A lysine on a strand of the target, a SET domain-containing protein, sits where the two chains of this antibody Fv meet. VL offers it an aspartate and a tyrosine, while the backbone of the third VH loop hydrogen-bonds to it. All structures and binding effects described here are computed, not measured.

Target sequence: MSAMKTFYPSKKIYLSKSKIKNAGRGVFASKDIKKNEVIEICPVIEVPMDDLSNLKESILVKYYFSFEDNKDLLVIALGFGALYNHSYKPNATYKKISKDKVIEFGAIKDINKDEEITVNYNSGDPDDKSQLWKDIPPFKEQTTE

Starting Fv: VH: QVQLQESGPGLVAPSQSLSITCTVSGFSLTNFSVNWVRQPPGKGLEWLGMIWSNGLTNYNSALKSRLSISKDNSKSQVFLKMNSLHTDDTARYYCARRGIFQLDYWGQGTTVTVSS VL: DIVLTQSPASLSASVGETVTITCRASGNIKKYLAWYQQKQGKSPQLLVYYAHKLDDGVPSRFSGSGSGTQYSLKINSLQPDDFGSYYCQHDHNTITFGGGTKLEIK

Predicted complex (target, then binder):
């Protein structure tokens, strides 16, 4: 049973003030990261469906992920998983893995040390130019703190 | 330069166990997941399982009772063990590196024949 | 588990023709689909990932498309070096390969 594995913080990233206007905090590379390299494997807090109305009244409404293939499983990503900023020209993507209840962040191009790591919140699709829905939680709607 | 190389026993008797080692170079096992895939003669590719960079494992559900994948990060080696072999397990066995979307580098594979 | 059904299982075509190979998933795989080419006696080689992105060095006559449960690989203007086997593979929760398509000359 793989659900009881030990997780360590990623040594490839740090959290700092984003260079993206009005995005608050962002996740940055602490060293060079190669294309296809794993950036972070984030364990999750599962949100029971009975608790959804409370979540929607909380700041956490901007941060959760859904696992569509597992019947509306909702989660808060641990590590820095909830803090990557959106970009339409991302250098990373994420994949939601419901079987293991993790979110995997991976590089889609080489990322230099101290570069901000960004993803496209249109389901991780790096090429999707669609406008984000208002209730998709893009990081750029987060106020300071 | 990314390389993966499989090393296995060649010939194994039925009911015995198979052990294959994948030795990698040009990348760290703490940065990438590694997958095992097999191909019986004249047949298609069958995914067996994977070990993630953090040590999690996933297995093909049809084979999971017989499979074990482990690794030694310091030796750059990934291990596949399969118990209770049948002649149907005769195949070429590959290890492959996984990127976020794909299996981007493959070993040459090693042939294992299960026969009396 | 997701099942991938490739069709056709076998296909004969002439140099210069255009062919399309399809891959149907038993559930939504969200474009987490890759295509591999395998020439006789060789390891598989990546052609396409994320349904439509070409791997480095793959000729532009190859193209992938699809979403949801339906995906395809198109090969325009077949060259002699394109004959061999083609496999789709998904990577969403688990990894599964399609049954393969043999592309033969004539």
């Amino acid at each position: 049973m793989s659900a009881m594995k030990t997780f360590y913080p990623s040594k490839k990233i740090y959290l700092s003030k984003s260079k993206i206007k009005n995005a608050g905090r962002g996740v940055f590379a602490s060293k060079d990261i190669k294309k296809n390299e794993v950036i972070e494997i984030c364990p999750v807090i599962e949100v029971p469906m009975d608790d959804l109305s409370n979540l929607k009244e909380s700041i956490l409404v901007k941060y959760y992920f859904s696992f569509e293939d597992n019947k509306d499983l909702l989660v808060i990503a641990l590590g820095f998983g909830a803090l990557y900023n959106h970009s339409y020209k991302p250098n990373a993507t994420y994949k939601k893995i419901s079987k293991d209840k993790v979110i995997e962040f991976g590089a889609i191009k080489d990322i230099n040390k101290d570069e901000e790591i960004t993803v496209n919140y249109n389901s991780g699709d790096p090429d999707d130019k669609s406008q984000l829905w208002k209730d998709i939680p893009p990081f750029k709607e987060q106020t300071t703190e | 330069q990314v390389q993966l190389q499989e090393s296995g026993p060649g010939l194994v008797a039925p009911s015995q166990s198979l052990s294959i080692t994948c030795t990698v170079s040009g990348f760290s096992l703490t940065n990438f997941s590694v997958n095992w895939v097999r191909q019986p003669p004249g047949k298609g590719l069958e995914w067996l399982g994977m070990i993630w960079s953090n040590g999690l494992t996933n297995y093909n559900s049809a084979l999971k009772s017989r499979l074990s994948i482990s690794k030694d990060n310091s030796k750059s080696q990934v291990f596949l063990k399969m118990n209770s072999l049948h002649t149907d397990d005769t195949a070429r066995y590959y290890c492959a590196r996984r990127g976020i979307f794909q299996l981007d580098y493959w070993g040459q594979g090693t042939t294992v024949t299960v026969s009396s | 588990d997701i099942v991938l059904t490739q069709s056709p299982a076998s296909l004969s075509a002439s140099v210069g023709e255009t062919v399309t190979i399809t891959c149907r998933a038993s559930g939504n795989i969200k474009k987490y689909l890759a295509w591999y080419q395998q020439k006789q006696g060789k390891s598989p080689q990546l052609l396409v990932y994320y349904a439509h992105k070409l791997d480095d060095g793959v000729p532009s006559r190859f193209s992938g498309s699809g979403s949801g449960t339906q995906y395809s690989l198109k090969i325009n203007s077949l060259q002699p070096d394109d004959f061999g086997s083609y496999y789709c593979q998904h990577d969403h929760n688990t990894i599964t390969f399609g049954g393969g398509t043999k592309l033969e000359i004539k």

That lysine is target K95. Numbering runs sequentially along each chain, without an antibody scheme. Binder residues carry VH or VL, and residues without a chain label belong to the target. Each variant is built on the template, the best design up to that point.

## Variant 1: VL N93V

For this binder, VL N93V is predicted to hinder binding. In CDR-L3, the asparagine hydrogen-bonds to target D69 and S98 and to the backbone of S98 and K99. Valine has no polar side-chain atoms and only grazes D69, so the lost bonds are the likely cost. The starting Fv remains the template.

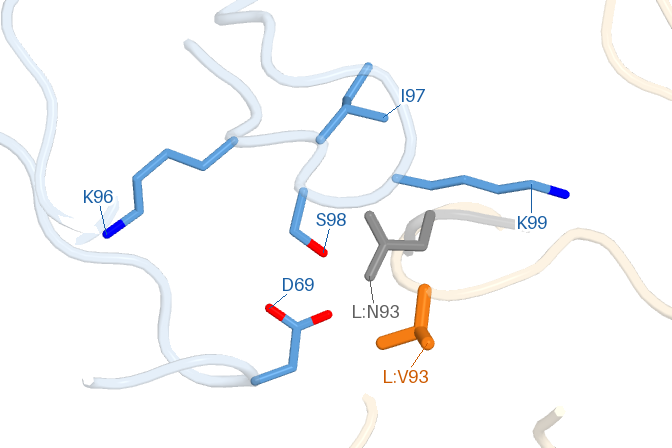
VL N93V beside target D69, S98 and K99, with the old side chain gray, the new one orange and target residues blue. Only one of the repeated predictions is pictured each time, with dashes for its possible hydrogen bonds; the text counts only contacts that most of the models share.

## Variant 2: VH N31D

After VH N31D, the binder is predicted to hold the target more tightly than the template does. This CDR-H1 position trades its hydrogen bond to target K12 for a salt bridge, keeping its contact with E37 and its backbone bond to V38. The attraction to K12 apparently outweighs the like charge of nearby E37. This variant becomes the template.

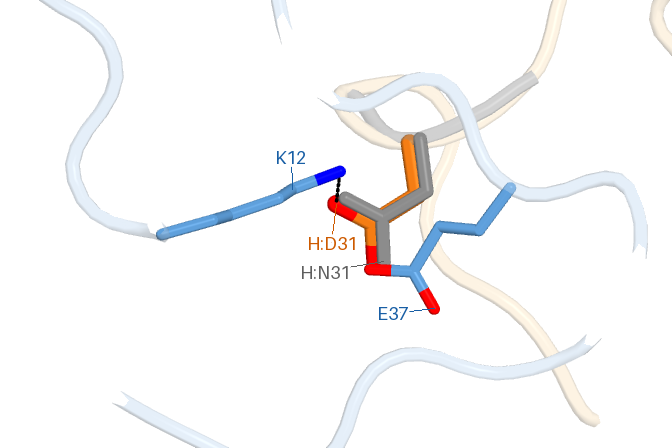
VH N31D with target K12 and E37.

## Variant 3: VL D91R

The VL D91R variant's predicted grip on the target is far looser than before. The CDR-L3 aspartate holds target K95 through a salt bridge and a backbone hydrogen bond. With arginine, no reliable bound arrangement emerges, plausibly because a long positive side chain now faces the lysine. The aspartate stays.

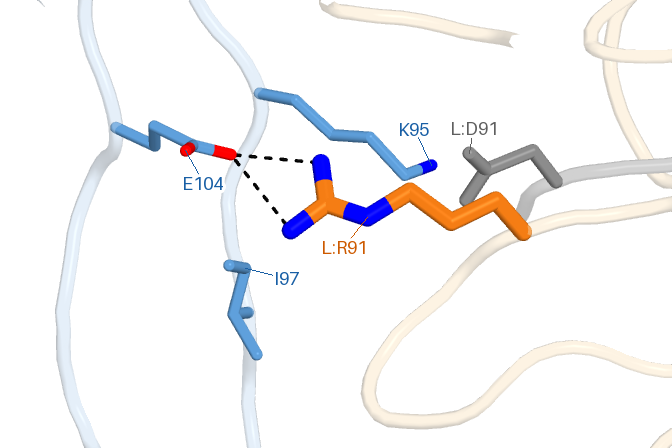
VL D91R with target K95, I97 and E104.

## Variant 4: VL D56T

VL D56T is computed to be binding-neutral. The CDR-L2 aspartate only brushes target K35, and threonine makes no lasting contact. This charge seems too peripheral to matter, and the template is unchanged.

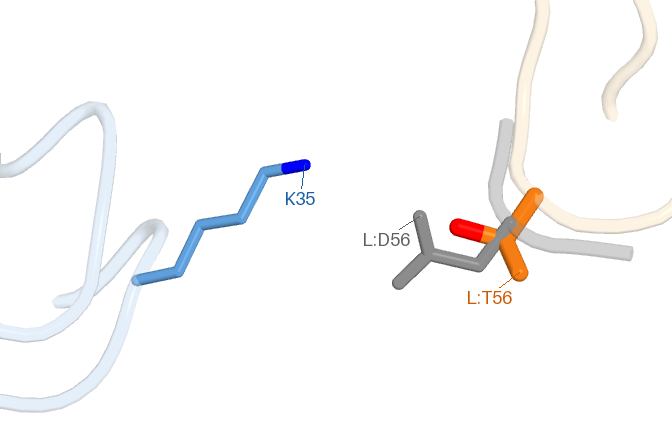
VL D56T near target K35.

## Variant 5: VH D31F + VL Y32W

With VH D31F + VL Y32W, the binder is expected to hold on far more loosely than the template. The complex cannot be placed with confidence, so the new contacts are unknown. Phenylalanine cannot form the salt bridge to target K12, and tryptophan may crowd K95, where the CDR-L1 tyrosine rests. Either could be responsible, and neither is kept.

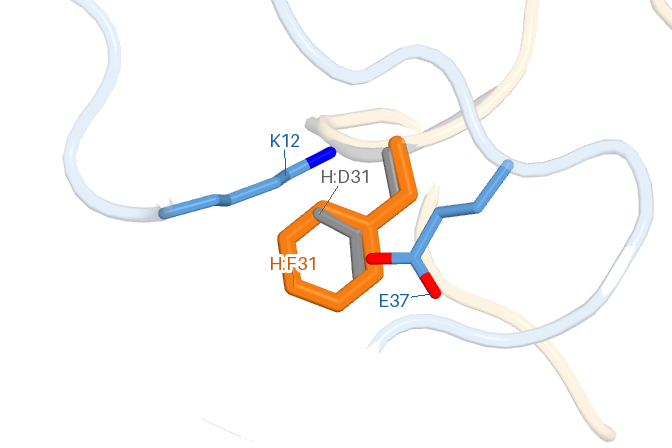
VH D31F with target K12 and E37.

## Variant 6: VH F32Q + VL N93T

The modelled grip of VH F32Q + VL N93T is much looser than the template's. In CDR-H1, glutamine replaces a ring lying against target N36 and E37, keeping the E37 contact and hydrogen-bonding to the N36 backbone. The VL threonine loses the asparagine's bonds to D69 and S98. The new bond evidently does not cover the combined losses, and both replacements are dropped.

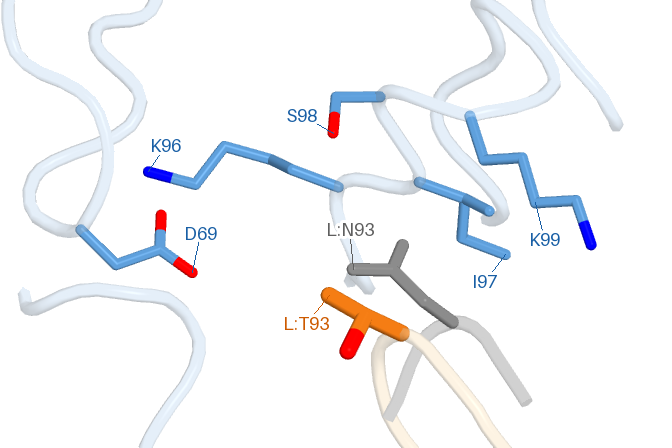
VL N93T with target D69 and residues K96 to K99.

## Variant 7: VH Y59E + VL N93T

For this binder, VH Y59E + VL N93T is predicted to hinder binding. VH position 59 only skims target K99 with either side chain, while the VL threonine again gives up the bonds to D69 and S98. Given the valine result, VL position 93 is the likelier cause: threonine is polar but may lack the amide's reach. The template stands.

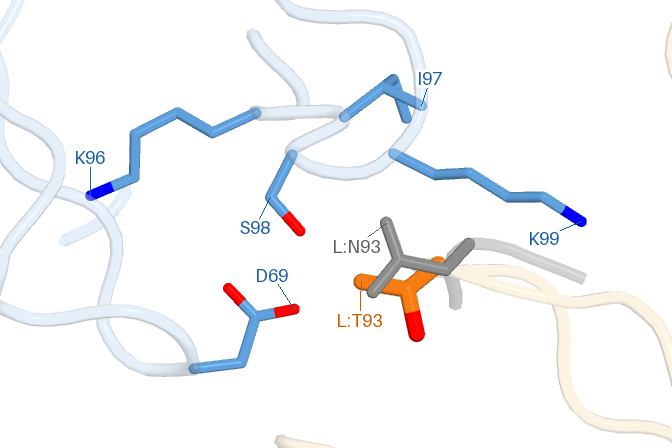
VL N93T next to target D69, S98 and K99.

## Variant 8: VH S53T + VL H92Y

After VH S53T + VL H92Y, the computed hold on the target is tighter than the template's. Threonine's extra methyl group turns a glancing CDR-H2 contact with target V38 into real packing. The CDR-L3 tyrosine lightly reaches E68, D69 and K96, where histidine had no stable partner, and VH I100 picks up Y94. A closer fit may explain the gain, though the two contributions cannot be separated. Both enter the template.

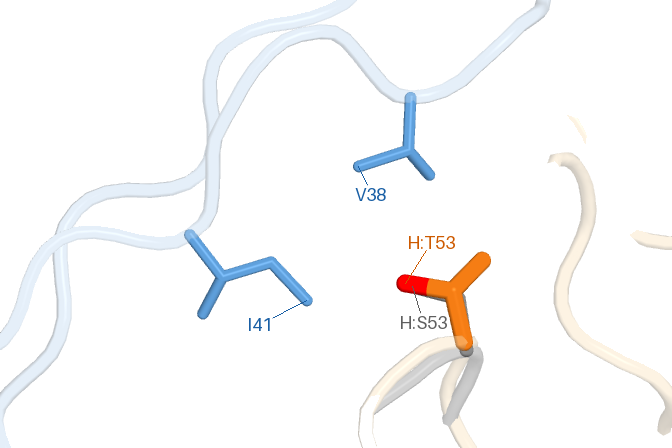
VH S53T with target V38 and I41.

## Variant 9: VH N54V + VH T57I

The VH N54V + VH T57I variant's predicted grip is tighter than before. Valine keeps the asparagine's contact with target I41 and adds F7, a sensible match for these nonpolar side chains. Isoleucine loses the threonine's faint touch on K5, but could act through the shape of CDR-H2.

Nearby, VH G55 gains a backbone bond to T6. Farther off, VL N93 settles against K99, VL K30 nears the like-charged K96, and VH I100 loses packing with Y94 and K95. Neither replacement is tested alone, and both are carried forward.

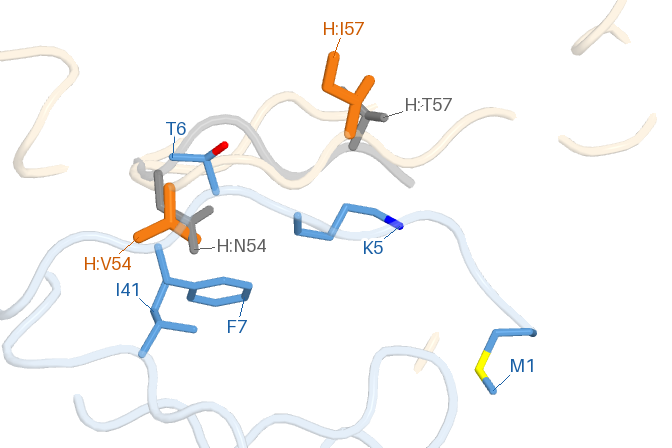
VH N54V + VH T57I with target K5, T6, F7 and I41.

## Variant 10: VH L56I + VL Y50F

VH L56I + VL Y50F is predicted to leave binding about the same. Isoleucine stays against target F7 and D100 and exchanges K5 for V102. In CDR-L2, phenylalanine keeps D125 and adds P126, while VL Y92 and VL T94 slip away from D69 and K99. These shifts seem to balance, and the pair is not adopted.

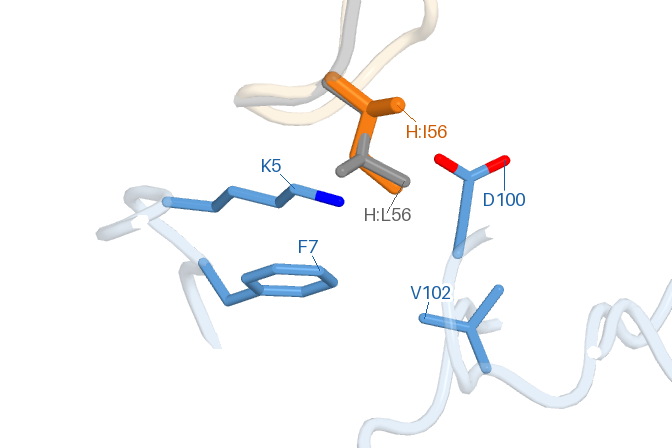
VH L56I among target K5, F7, D100 and V102.

## Variant 11: VL T94F

After VL T94F, the binder is expected to hold the target about as tightly as the template does. Both side chains lie against target K99, so the ring finds no new partner. Elsewhere, VH D104 loses its hydrogen bond to N36 without evident cost. Threonine is retained.

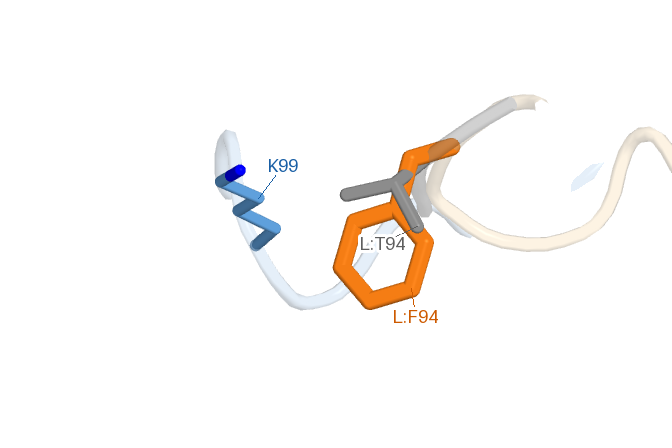
VL T94F beside target K99.

## Variant 12: VH W52R + VH D104H

The computed grip of VH W52R + VH D104H is looser than before. The CDR-H2 tryptophan covers target I41, I97 and V102. Arginine keeps only I41 of these, though it forms salt bridges with D100 and E104. Histidine drops the CDR-H3 hydrogen bond to N36, VH G55 loses T6, and VH I100 shifts from T93 and E104 to N36. The new charge pairs probably cannot repay the lost nonpolar cover and these other changes. Neither replacement is kept.

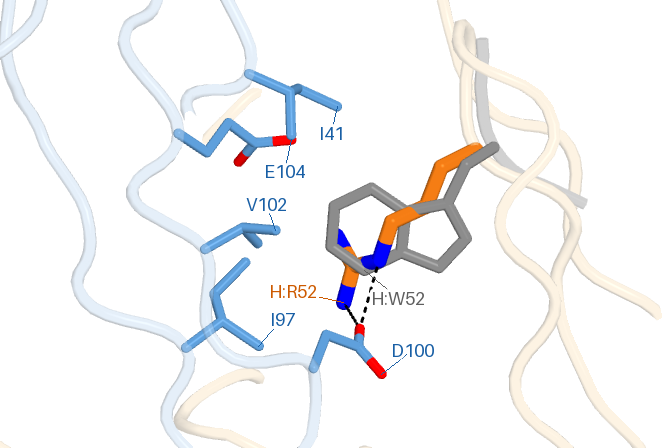
VH W52R with target I41, I97, D100, V102 and E104.

## Variant 13: VH F101L + VL D56E

For this binder, VH F101L + VL D56E is modelled as binding-neutral. The smaller leucine keeps target T93 but loses I108, while neighbouring VH I100 gains Y94, K95 and F105, perhaps in compensation. The VL glutamate loses the faint K35 contact, and VL K30 parts from both its salt-bridge partner E68 and the like-charged K96. The template is unchanged.

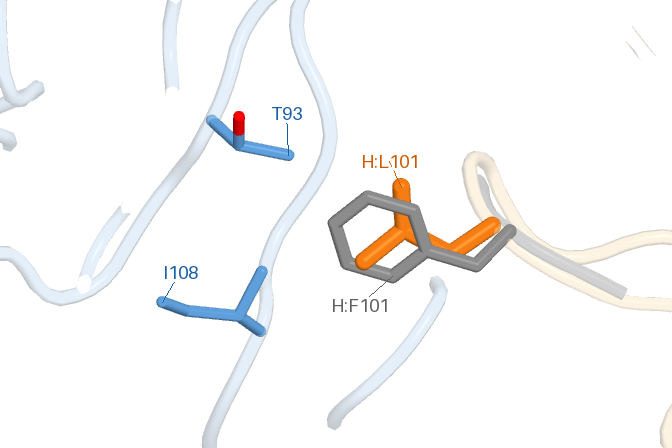
VH F101L with target T93 and I108.

## Variant 14: VH I100V + VL Y92S

With VH I100V + VL Y92S, the predicted hold is about as tight as the template's. Valine keeps the backbone bond to target K95, adds one to N36, and rests against N36 and G106 instead of T93 and E104. Serine gives up the tyrosine's contact with D69. Among other shifts, VL Y50 gains a hydrogen bond to D125 and VL D91 loses its backbone bond to K95. The interface appears to rearrange without net gain, so the pair is set aside.

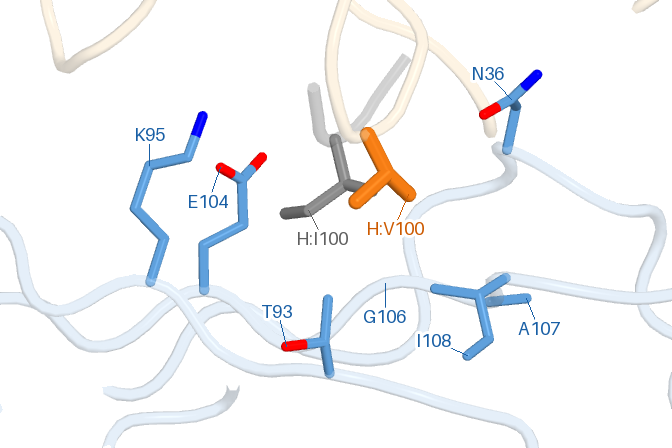
VH I100V with target N36, T93, K95, E104 and G106.

## Variant 15: VH W52N + VH G99Y

The VH W52N + VH G99Y variant's expected grip is far looser than before, and its position on the target is uncertain. Asparagine is too small and polar to replace the tryptophan over target I41, I97 and V102. Tyrosine adds bulk to CDR-H3 where glycine just grazes N36. Lost packing, crowding or both may be to blame, and the template stands.

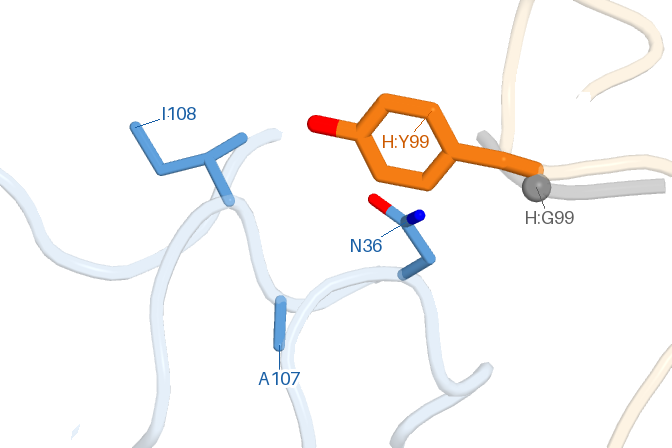
VH G99Y near target N36, A107 and I108.

## Variant 16: VH I100D + VL Y32Q

VH I100D + VL Y32Q is predicted to hinder binding severely. Aspartate keeps target T93 but loses E104, and its backbone bond moves from K95 to N36. Glutamine leaves K95 for G124. VH F101 shifts from T93 and I108 onto K95, and VH G55 loses T6. Disrupted packing around K95 is a plausible cause, as is an acid placed near E104. Both replacements are discarded.

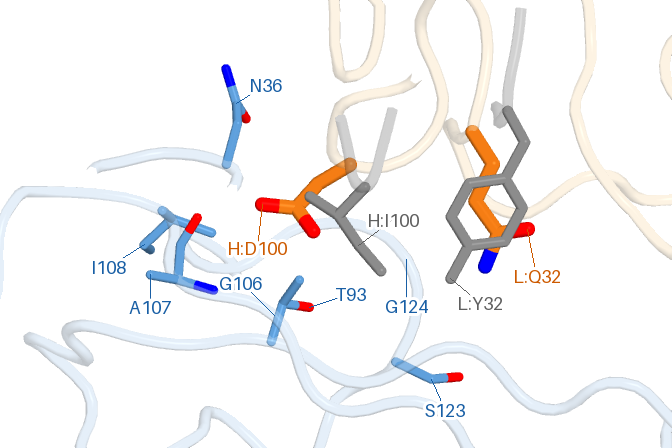
VH I100D + VL Y32Q with target N36, T93, G106, I108 and G124.

## Variant 17: VH T30W + VL Y50H

After VH T30W + VL Y50H, the binder's computed hold roughly matches the template's. Tryptophan leans on target Y8, whereas threonine only brushed K12. Histidine contacts P126 in place of the tyrosine's D125. The contacts do not show why the added aromatic packing brings no net gain, and neither replacement is adopted.

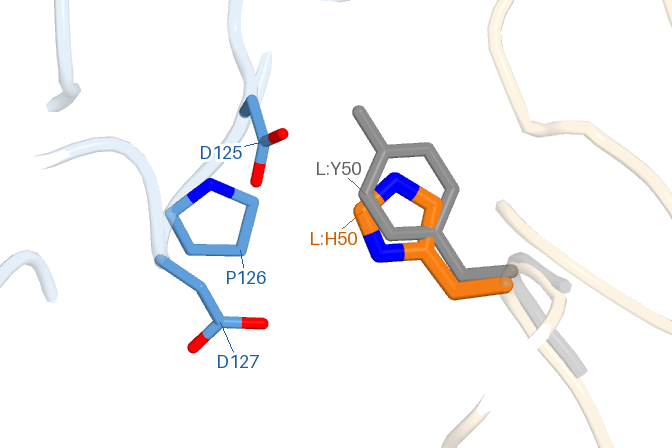
VL Y50H beside target D125, P126 and D127.

## The resulting design

Variant 9 is the best overall, carrying VH N31D + VH S53T + VH N54V + VH T57I + VL H92Y. It is predicted to bind far better than the starting Fv, with a confidently modelled interface.

Final Fv: VH: QVQLQESGPGLVAPSQSLSITCTVSGFSLTDFSVNWVRQPPGKGLEWLGMIWTVGLINYNSALKSRLSISKDNSKSQVFLKMNSLHTDDTARYYCARRGIFQLDYWGQGTTVTVSS VL: DIVLTQSPASLSASVGETVTITCRASGNIKKYLAWYQQKQGKSPQLLVYYAHKLDDGVPSRFSGSGSGTQYSLKINSLQPDDFGSYYCQHDYNTITFGGGTKLEIK

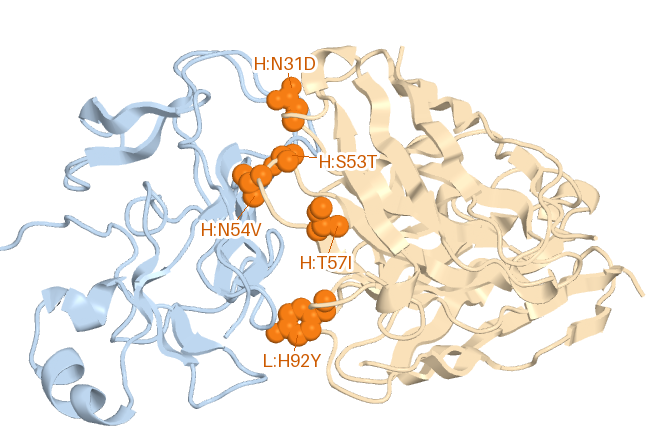
The final complex, with the target pale blue, the binder pale orange and side chains that differ from the start as orange spheres.

## What this target wants

The predictions favor matched polar partners at a few positions: an aspartate at VL 91 for target K95, an aspartate at VH 31 for K12, and an asparagine at VL 93 for D69 and the S98–K99 loop.

They also favor nonpolar cover from CDR-H2, with tryptophan at VH 52 over I41, I97 and V102, and the compact threonine and valine at VH 53 and 54 against V38, F7 and I41. Paired replacements further support keeping VH F32, VH G99, VL Y32 and an aliphatic side chain at VH 100, though none is tested in isolation. VL 50, 56 and 94 and VH 30, 56 and 101 appear tolerant of the changes tried.

The changes to avoid are a positive charge at VL 91, valine or threonine at VL 93, and probably polar substitutes for the side chains that pack around K95 and I97. Extra bulk at the rim, or an additional salt bridge bought with lost packing, brings no predicted benefit by default.